# Binder replacements against a Streptomyces DUF4352 protein

The target is a DUF4352 domain-containing protein from Streptomyces.

Target sequence: MGPPPHAQTARLAAATLVAATALTACGTRAPEDSVTTGQTLSPSAARTSAEGSRVVAFEDTFAYANGLKVKVTRPVAFTPSDTSLGHQPGHSPAAFTVTLTNGTGKSFGVSGVLVRVKAGEQGVPARQVFDSARGVGNPFTGTLAAGASGTSSFAFDIPANAMTKVDVEVRPDFGAAYYSVHWVGRPA

Starting minibinder: MSSSKEKRKARLKFIQKYIDEINEIAEKLKDSPGDEDDYEYFQEKIEYLQEYIKDFKKKAADDDDDDD

Computed backbone of the complex, before any changes:
Amino acid sequence: MGPPPHAQTARLAAATLVAATALTACGTRAPEDSVTTGQTLSPSAARTSAEGSRVVAFEDTFAYANGLKVKVTRPVAFTPSDTSLGHQPGHSPAAFTVTLTNGTGKSFGVSGVLVRVKAGEQGVPARQVFDSARGVGNPFTGTLAAGASGTSSFAFDIPANAMTKVDVEVRPDFGAAYYSVHWVGRPA
Amino acid sequence: MSSSKEKRKARLKFIQKYIDEINEIAEKLKDSPGDEDDYEYFQEKIEYLQEYIKDFKKKAADDDDDDD
């Protein structure tokens, strides 16, 4: 069963915002003038990516302003076990980990972290695969103490013809401070 | 390999965890009015739950045939 079409349509077209926020006011040494690819692409690769386009290479860490950090590893294809759920013919499931590091200085609830995958140049939504023998499909639960890290392993069922580009979206919580960030690239 | 009963139990645990994730979204909405993307994600997970239940039912039937 495919994802619902409304998930990717008019709202995203109306939203535009993620790229537009990295404005420019700091024309001095800041790179606004010299940063053309994502607005304020600055010296810190992870920070610059986060501010400019909210797009990050796999294996890199994104840091929110409040100190929460997120890392997504490069997806690796695997063969589902007999106990899997969610895999369908014509798809190639791929696994990755998401690591949250709580640098906010206070307890951070990790339940309900949004993880969504789209694939290919058309951005086709992929559904999650669960597989205990492969150790994937474990949601975040509970809370992270200040300074603690938590890692969960995810897998998504990528259409076989869309393996050229995988986009893993992570949003750690509700609220404007926790906008979505995308890890994008070719799987391994 | 695992028996059909063990396979059903393993898959049902995932469905239960998936339902728990949906409930966590609902709990967060008590304290914060989500934005449009939050509601879309909530609805999307509910739609996928229906697909996981169908997949579970089919796999359970297929596995029972193999155990005969």

All structures and binding effects here are computed and would need testing by experiment.

## Leu29 to Lys

Problem: The starting binder is the first template, the best design so far. Its Leu29, in helix 1, rests against target Phe174. What does Lys do here?

Solution: It is predicted to impair binding, so the template stays. Lys only grazes Phe174, whose ring probably prefers a nonpolar neighbor.

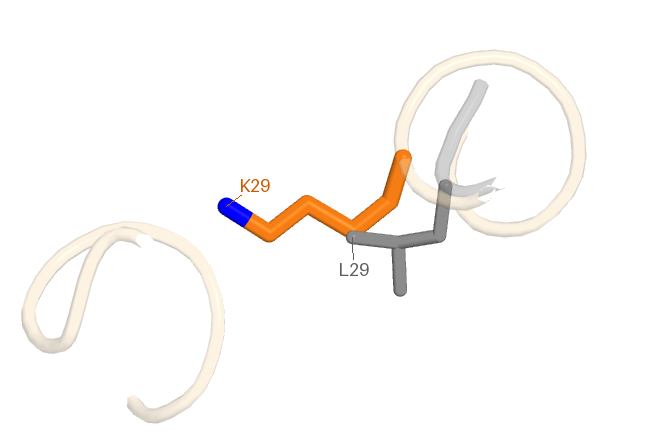
Leu29 to Lys, with the old side chain gray and the new orange; target residues, blue in close-ups, are too distant to appear. Only one of the repeated predictions is pictured each time, with dashes for its possible hydrogen bonds; the description keeps to bonds found in a majority of the models.

## Glu51 to Arg

Problem: Glu51, in helix 2, brushes target Arg127. How does Arg compare?

Solution: The mutant ranks lower and is dropped. Arg51 finds no lasting partner, perhaps because Arg127 repels it.

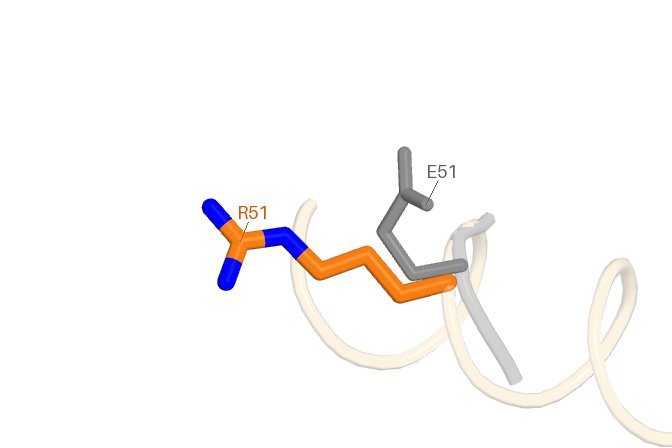
Glu51 to Arg, with no target residue nearby.

## Glu47 to Asp, Tyr52 to Asn

Problem: In helix 2, Glu47 has no stable contact, while Tyr52 lies against target Leu85, Gly86 and Phe130 and hydrogen-bonds to Gln128's backbone. What if they become Asp and Asn?

Solution: The pair is predicted to be harmful and is discarded. Asp47 stays unengaged. Asn52 keeps Phe130 and bonds to Arg127 but loses the other partners, suggesting the large ring matters.

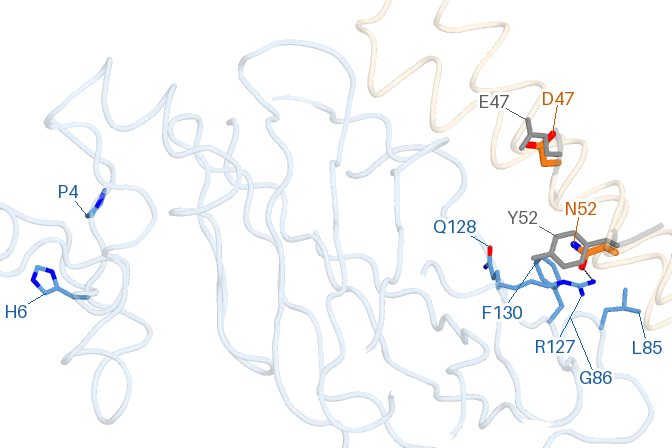
Tyr52 to Asn and Glu47 to Asp, with target Leu85, Arg127 and Phe130.

## Glu47 to Tyr

Problem: Does Tyr in place of the unengaged Glu47 make a difference?

Solution: It is predicted to be harmless but no better, so Glu stays. Tyr also finds no steady partner.

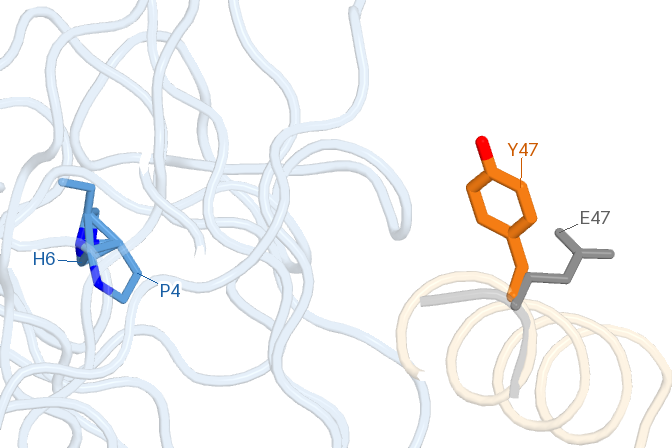
Glu47 to Tyr, with target Pro4 and His6.

## Lys17 to Gln, Glu44 to Lys

Problem: Lys17, in helix 1, hydrogen-bonds to target Asn138 and touches Pro139. Glu44, in helix 2, salt-bridges target Arg116. How do Gln17 and Lys44 fare?

Solution: They are predicted to be tolerated, without displacing the template. The binder shifts, Gln17 meets Gly137's backbone and Pro139, and Lys44 disengages. The lost bridge seems dispensable.

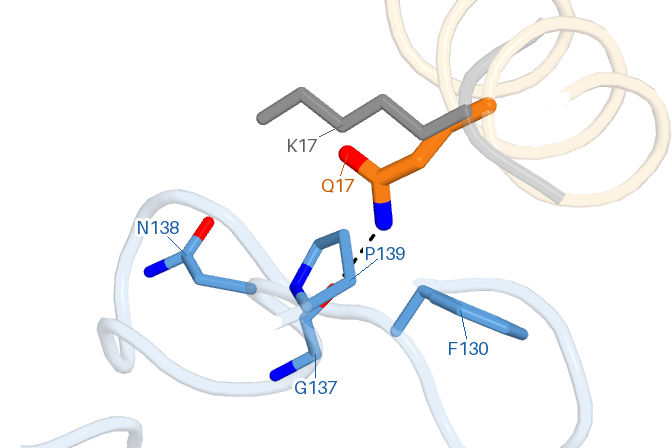
Lys17 to Gln, with target Gly137, Asn138 and Pro139.

## Phe14 to Glu

Problem: Phe14, in helix 1, contacts target Phe130, Asp131 and Ser132. What follows from substituting Glu?

Solution: This is predicted to improve binding and becomes the template. Glu14 keeps those neighbors, adds Leu85, and hydrogen-bonds to Ser132's side chain and backbone. Binder Lys17 also gains bonds to Ser132 and Gly137. This network probably outweighs repulsion from Asp131.

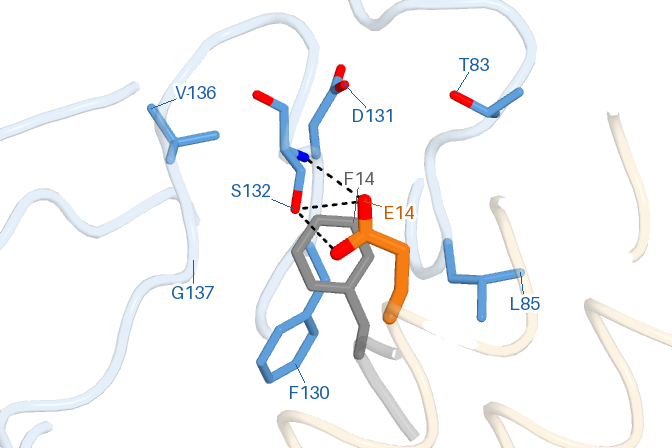
Phe14 to Glu, with target Phe130, Asp131 and Ser132.

## Glu21 to Ile

Problem: Glu21, in helix 1, leans on target Pro139. What about Ile?

Solution: The mutant ranks about level and is not kept. Ile adds contact with Phe130, perhaps offset by binder Lys28 losing its bond to target Ser111.

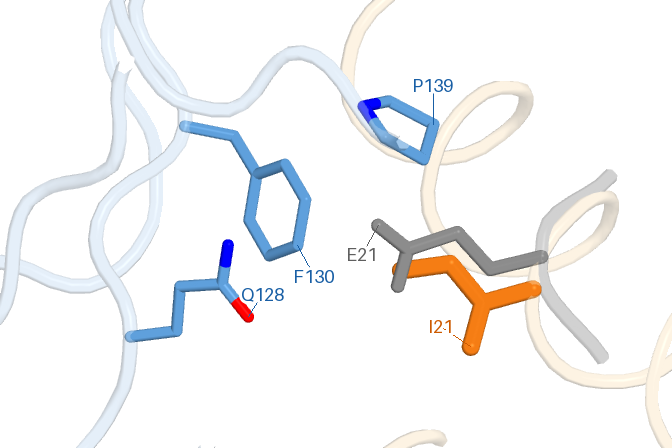
Glu21 to Ile, with target Phe130 and Pro139.

## Ile15 to Gly, Tyr52 to Trp

Problem: Ile15, in helix 1, touches target Leu85. Tyr52 contacts target Gly86, Arg127, Gln128 and Phe130. What happens with Gly15 and Trp52?

Solution: The mutant is expected to be a much weaker binder and is dropped. It cannot be placed reliably. Gly may loosen the helix, or Trp may crowd the site.

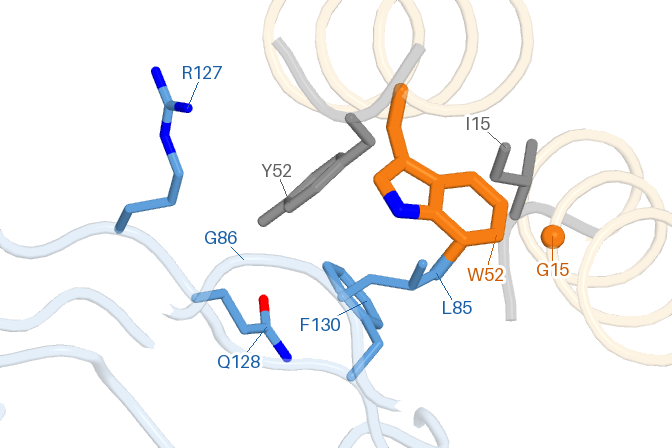
Tyr52 to Trp and Ile15 to Gly, with target Leu85 and Phe130.

## Glu51 to Asp, Phe56 to Val

Problem: In helix 2, Glu51 now salt-bridges target Arg127, and Phe56 skims target Leu85. What if they shrink to Asp and Val?

Solution: The pair is predicted to be harmless, and the template stands. Both barely reach their partners, but binder Asp55 takes over the bridge, possibly compensating.

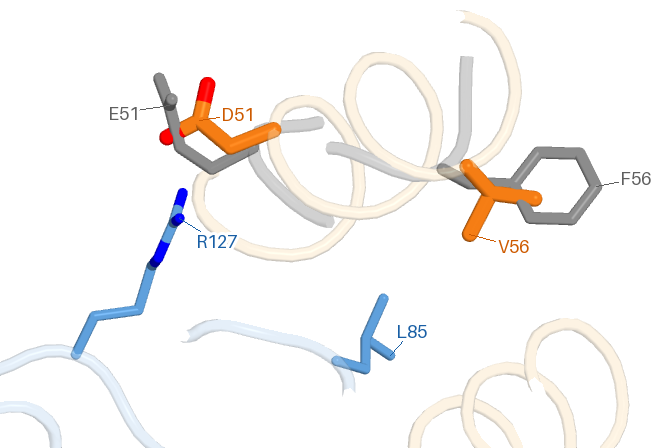
Glu51 to Asp and Phe56 to Val, with target Leu85 and Arg127.

## Arg11 to His, Lys28 to Leu

Problem: In helix 1, Arg11 bonds to target Asp82's backbone and touches Thr83 and Leu85. Lys28 salt-bridges target Asp173 and contacts Ser111 and Phe174. How do His11 and Leu28 compare?

Solution: They are predicted to impair binding and are discarded. His11 loses Leu85, and Leu28 touches only Ser111. Lost reach or lost charge could be responsible.

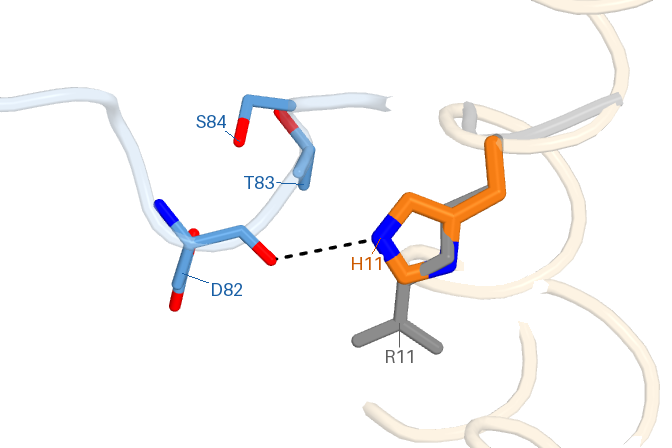
Arg11 to His, with target Asp82, Thr83 and Ser84.

## Glu14 to Lys, Tyr18 to Glu

Problem: Glu14 bonds to target Ser132, and Tyr18, a helical turn away, rests on target Phe130. What do Lys14 and Glu18 do?

Solution: They are predicted to be severely damaging and are not kept. No dependable pose emerges. Disrupted Ser132 bonds or a charge against Phe130 might explain it.

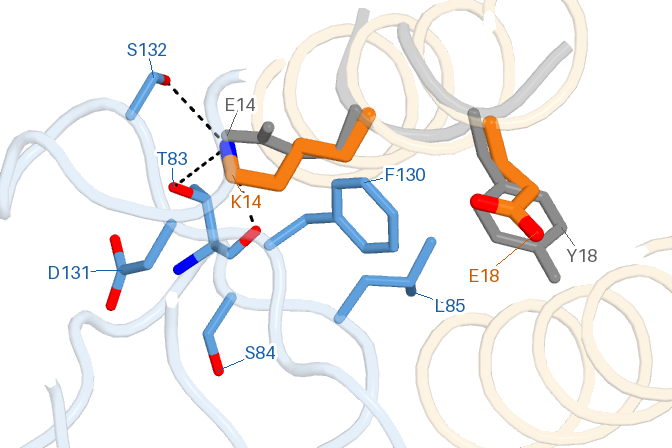
Glu14 to Lys and Tyr18 to Glu, with target Phe130 and Ser132.

## Gln16 to Glu

Problem: Gln16, in helix 1, has no lasting target contact. Does Glu matter here?

Solution: Predicted binding is essentially unchanged, so Gln stays. Glu likewise has no partner.

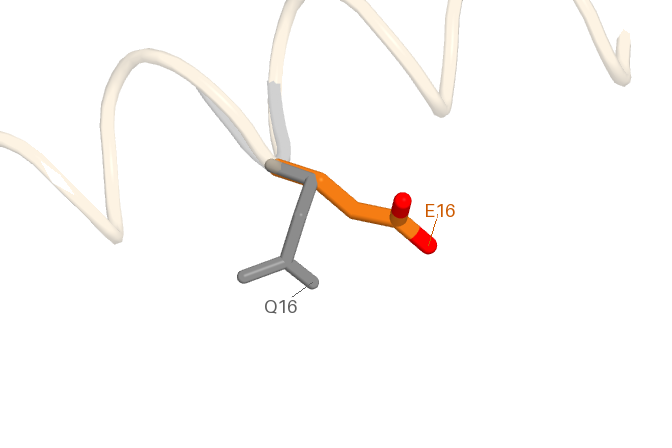
Gln16 to Glu, with no target residue nearby.

## Tyr18 to Ile, Asp55 to Glu

Problem: Tyr18 rests on target Phe130. Asp55, in helix 2, touches target Leu85 and bonds to Gly86's backbone. How do Ile18 and Glu55 fare?

Solution: Together they are predicted to be advantageous and enter the template. Both keep the same partners, while binder Lys45 gains a hydrogen bond to target Gln128. The contacts do not show which replacement helps.

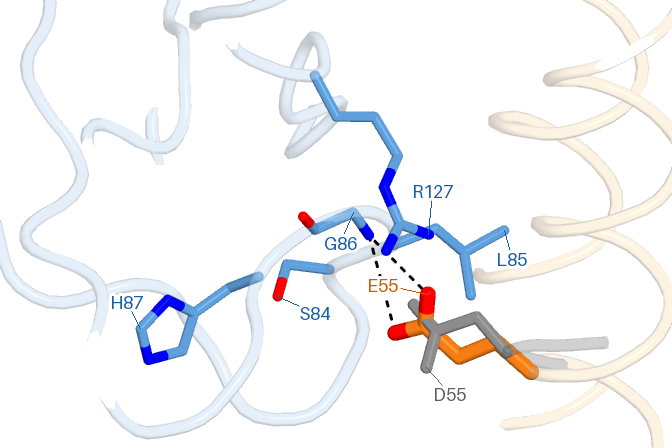
Asp55 to Glu, with target Leu85, Gly86 and Arg127.

## Lys17 to Thr

Problem: Lys17 now hydrogen-bonds to target Ser132, Val136, Gly137 and Asn138 and touches Phe130 and Pro139. What is the effect of Thr?

Solution: It is predicted to be tolerated, though not adopted. Only the Phe130 and Pro139 contacts survive, so the bonds apparently add little.

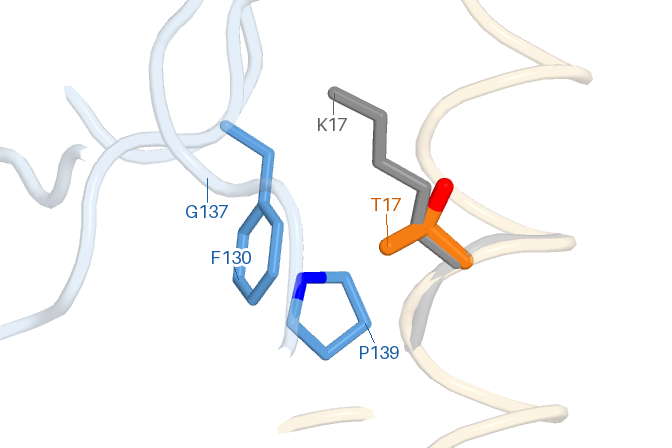
Lys17 to Thr, with target Phe130, Gly137 and Pro139.

## Arg11 to Leu, Lys59 to Ser

Problem: Arg11 bonds to target Asp82's backbone, and Lys59, in helix 2, to target Ser84's. What if they become Leu and Ser?

Solution: The mutant ranks far lower and is dropped. Its placement is uncertain. Both replacements shorten positive side chains and remove their charge, plausibly releasing this target loop.

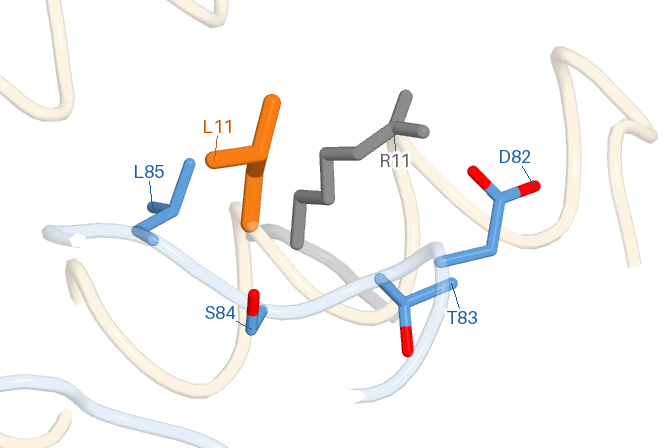
Arg11 to Leu, with target Asp82, Thr83, Ser84 and Leu85.

## Asp35 to Glu

Problem: Asp35, in the loop between the helices, salt-bridges target Arg171. How does the longer Glu do?

Solution: It ranks about the same, and Asp stays. Glu touches Arg171 without bridging, perhaps balanced by a new bridge from binder Asp37 to target Arg116.

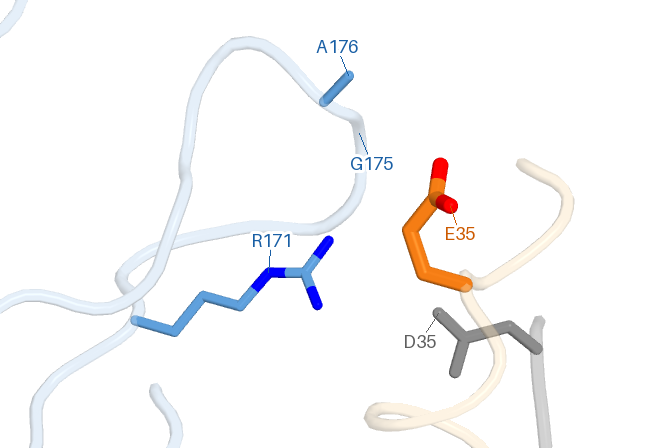
Asp35 to Glu, with target Arg171, Gly175 and Ala176.

## Pro33 to Gly, Asp35 to Ile

Problem: In that loop, Pro33 has no steady contact and Asp35 pairs with target Arg171. What do Gly33 and Ile35 bring?

Solution: This mutant is expected to be a stronger binder and becomes the template. Gly33 grazes target Phe174, and Ile35 settles against Arg171, Gly175 and Ala176. Binder Asp37 bridges Arg116, and Asp38 bonds to Gly175's backbone. Nonpolar packing, loop flexibility or both may help.

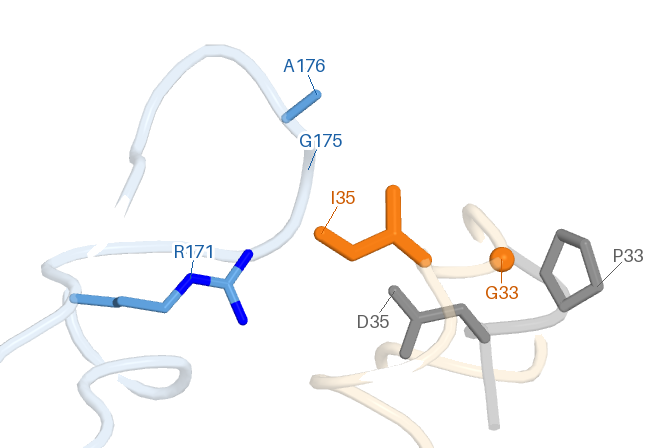
Asp35 to Ile and Pro33 to Gly, with target Arg171, Gly175 and Ala176.

## Ile18 to Glu, Ser32 to Val

Problem: Ile18 lies against target Phe130, while Ser32, ending helix 1, has no stable partner. How do Glu18 and Val32 compare?

Solution: They are predicted to be very harmful and are discarded. The binder docks differently, with Glu18 grazing target Ser111 and Val32 unengaged. Charge beside Phe130 is again suspect, though never tested alone.

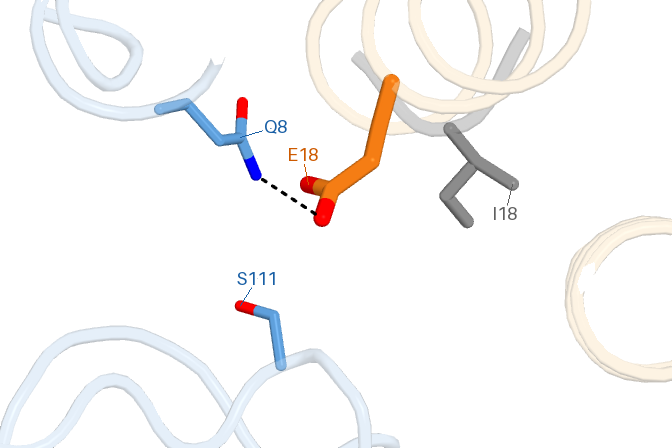
Ile18 to Glu, with target Gln8 and Ser111.

## What this target wants

The best design carries Phe14 to Glu, Tyr18 to Ile, Pro33 to Gly, Asp35 to Ile and Asp55 to Glu. It ranks far above the start, with a confidently predicted interface.

Final minibinder: MSSSKEKRKARLKEIQKIIDEINEIAEKLKDSGGIEDDYEYFQEKIEYLQEYIKEFKKKAADDDDDDD

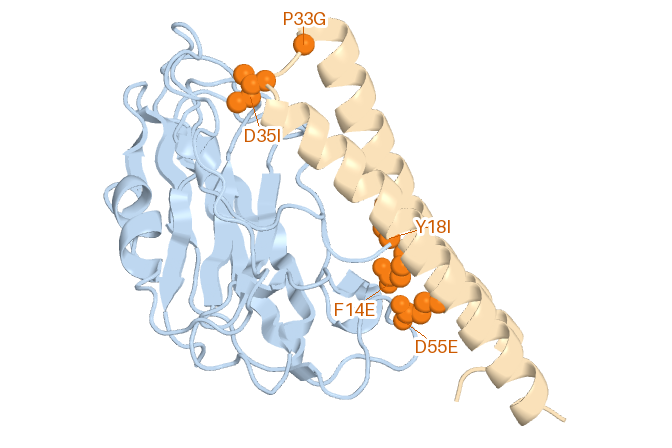
The final complex, with the target pale blue, the binder pale orange and replaced side chains as orange spheres.

The predictions favor surrounding target Phe130 with Glu14, which also bonds to Ser132, an uncharged packing residue at binder position 18, and Tyr52. They favor Leu29 against target Phe174 and Ile35, introduced with Gly33, beside target Ala176. The best design also keeps Ile15 on target Leu85, Glu55 at target Gly86, and long positive side chains at 11, 28 and 59. Its Asp37 and Asp38 pair with target Arg171, and Tyr41 lies on target Leu114 and Arg116.

Binder positions 16, 17, 21, 44 and 47 appear forgiving. The predictions argue against Lys29 and Arg51 and, from paired replacements only, against Lys14, Gly15, Glu18, Asn or Trp at 52, and shortening residues 11, 28 or 59.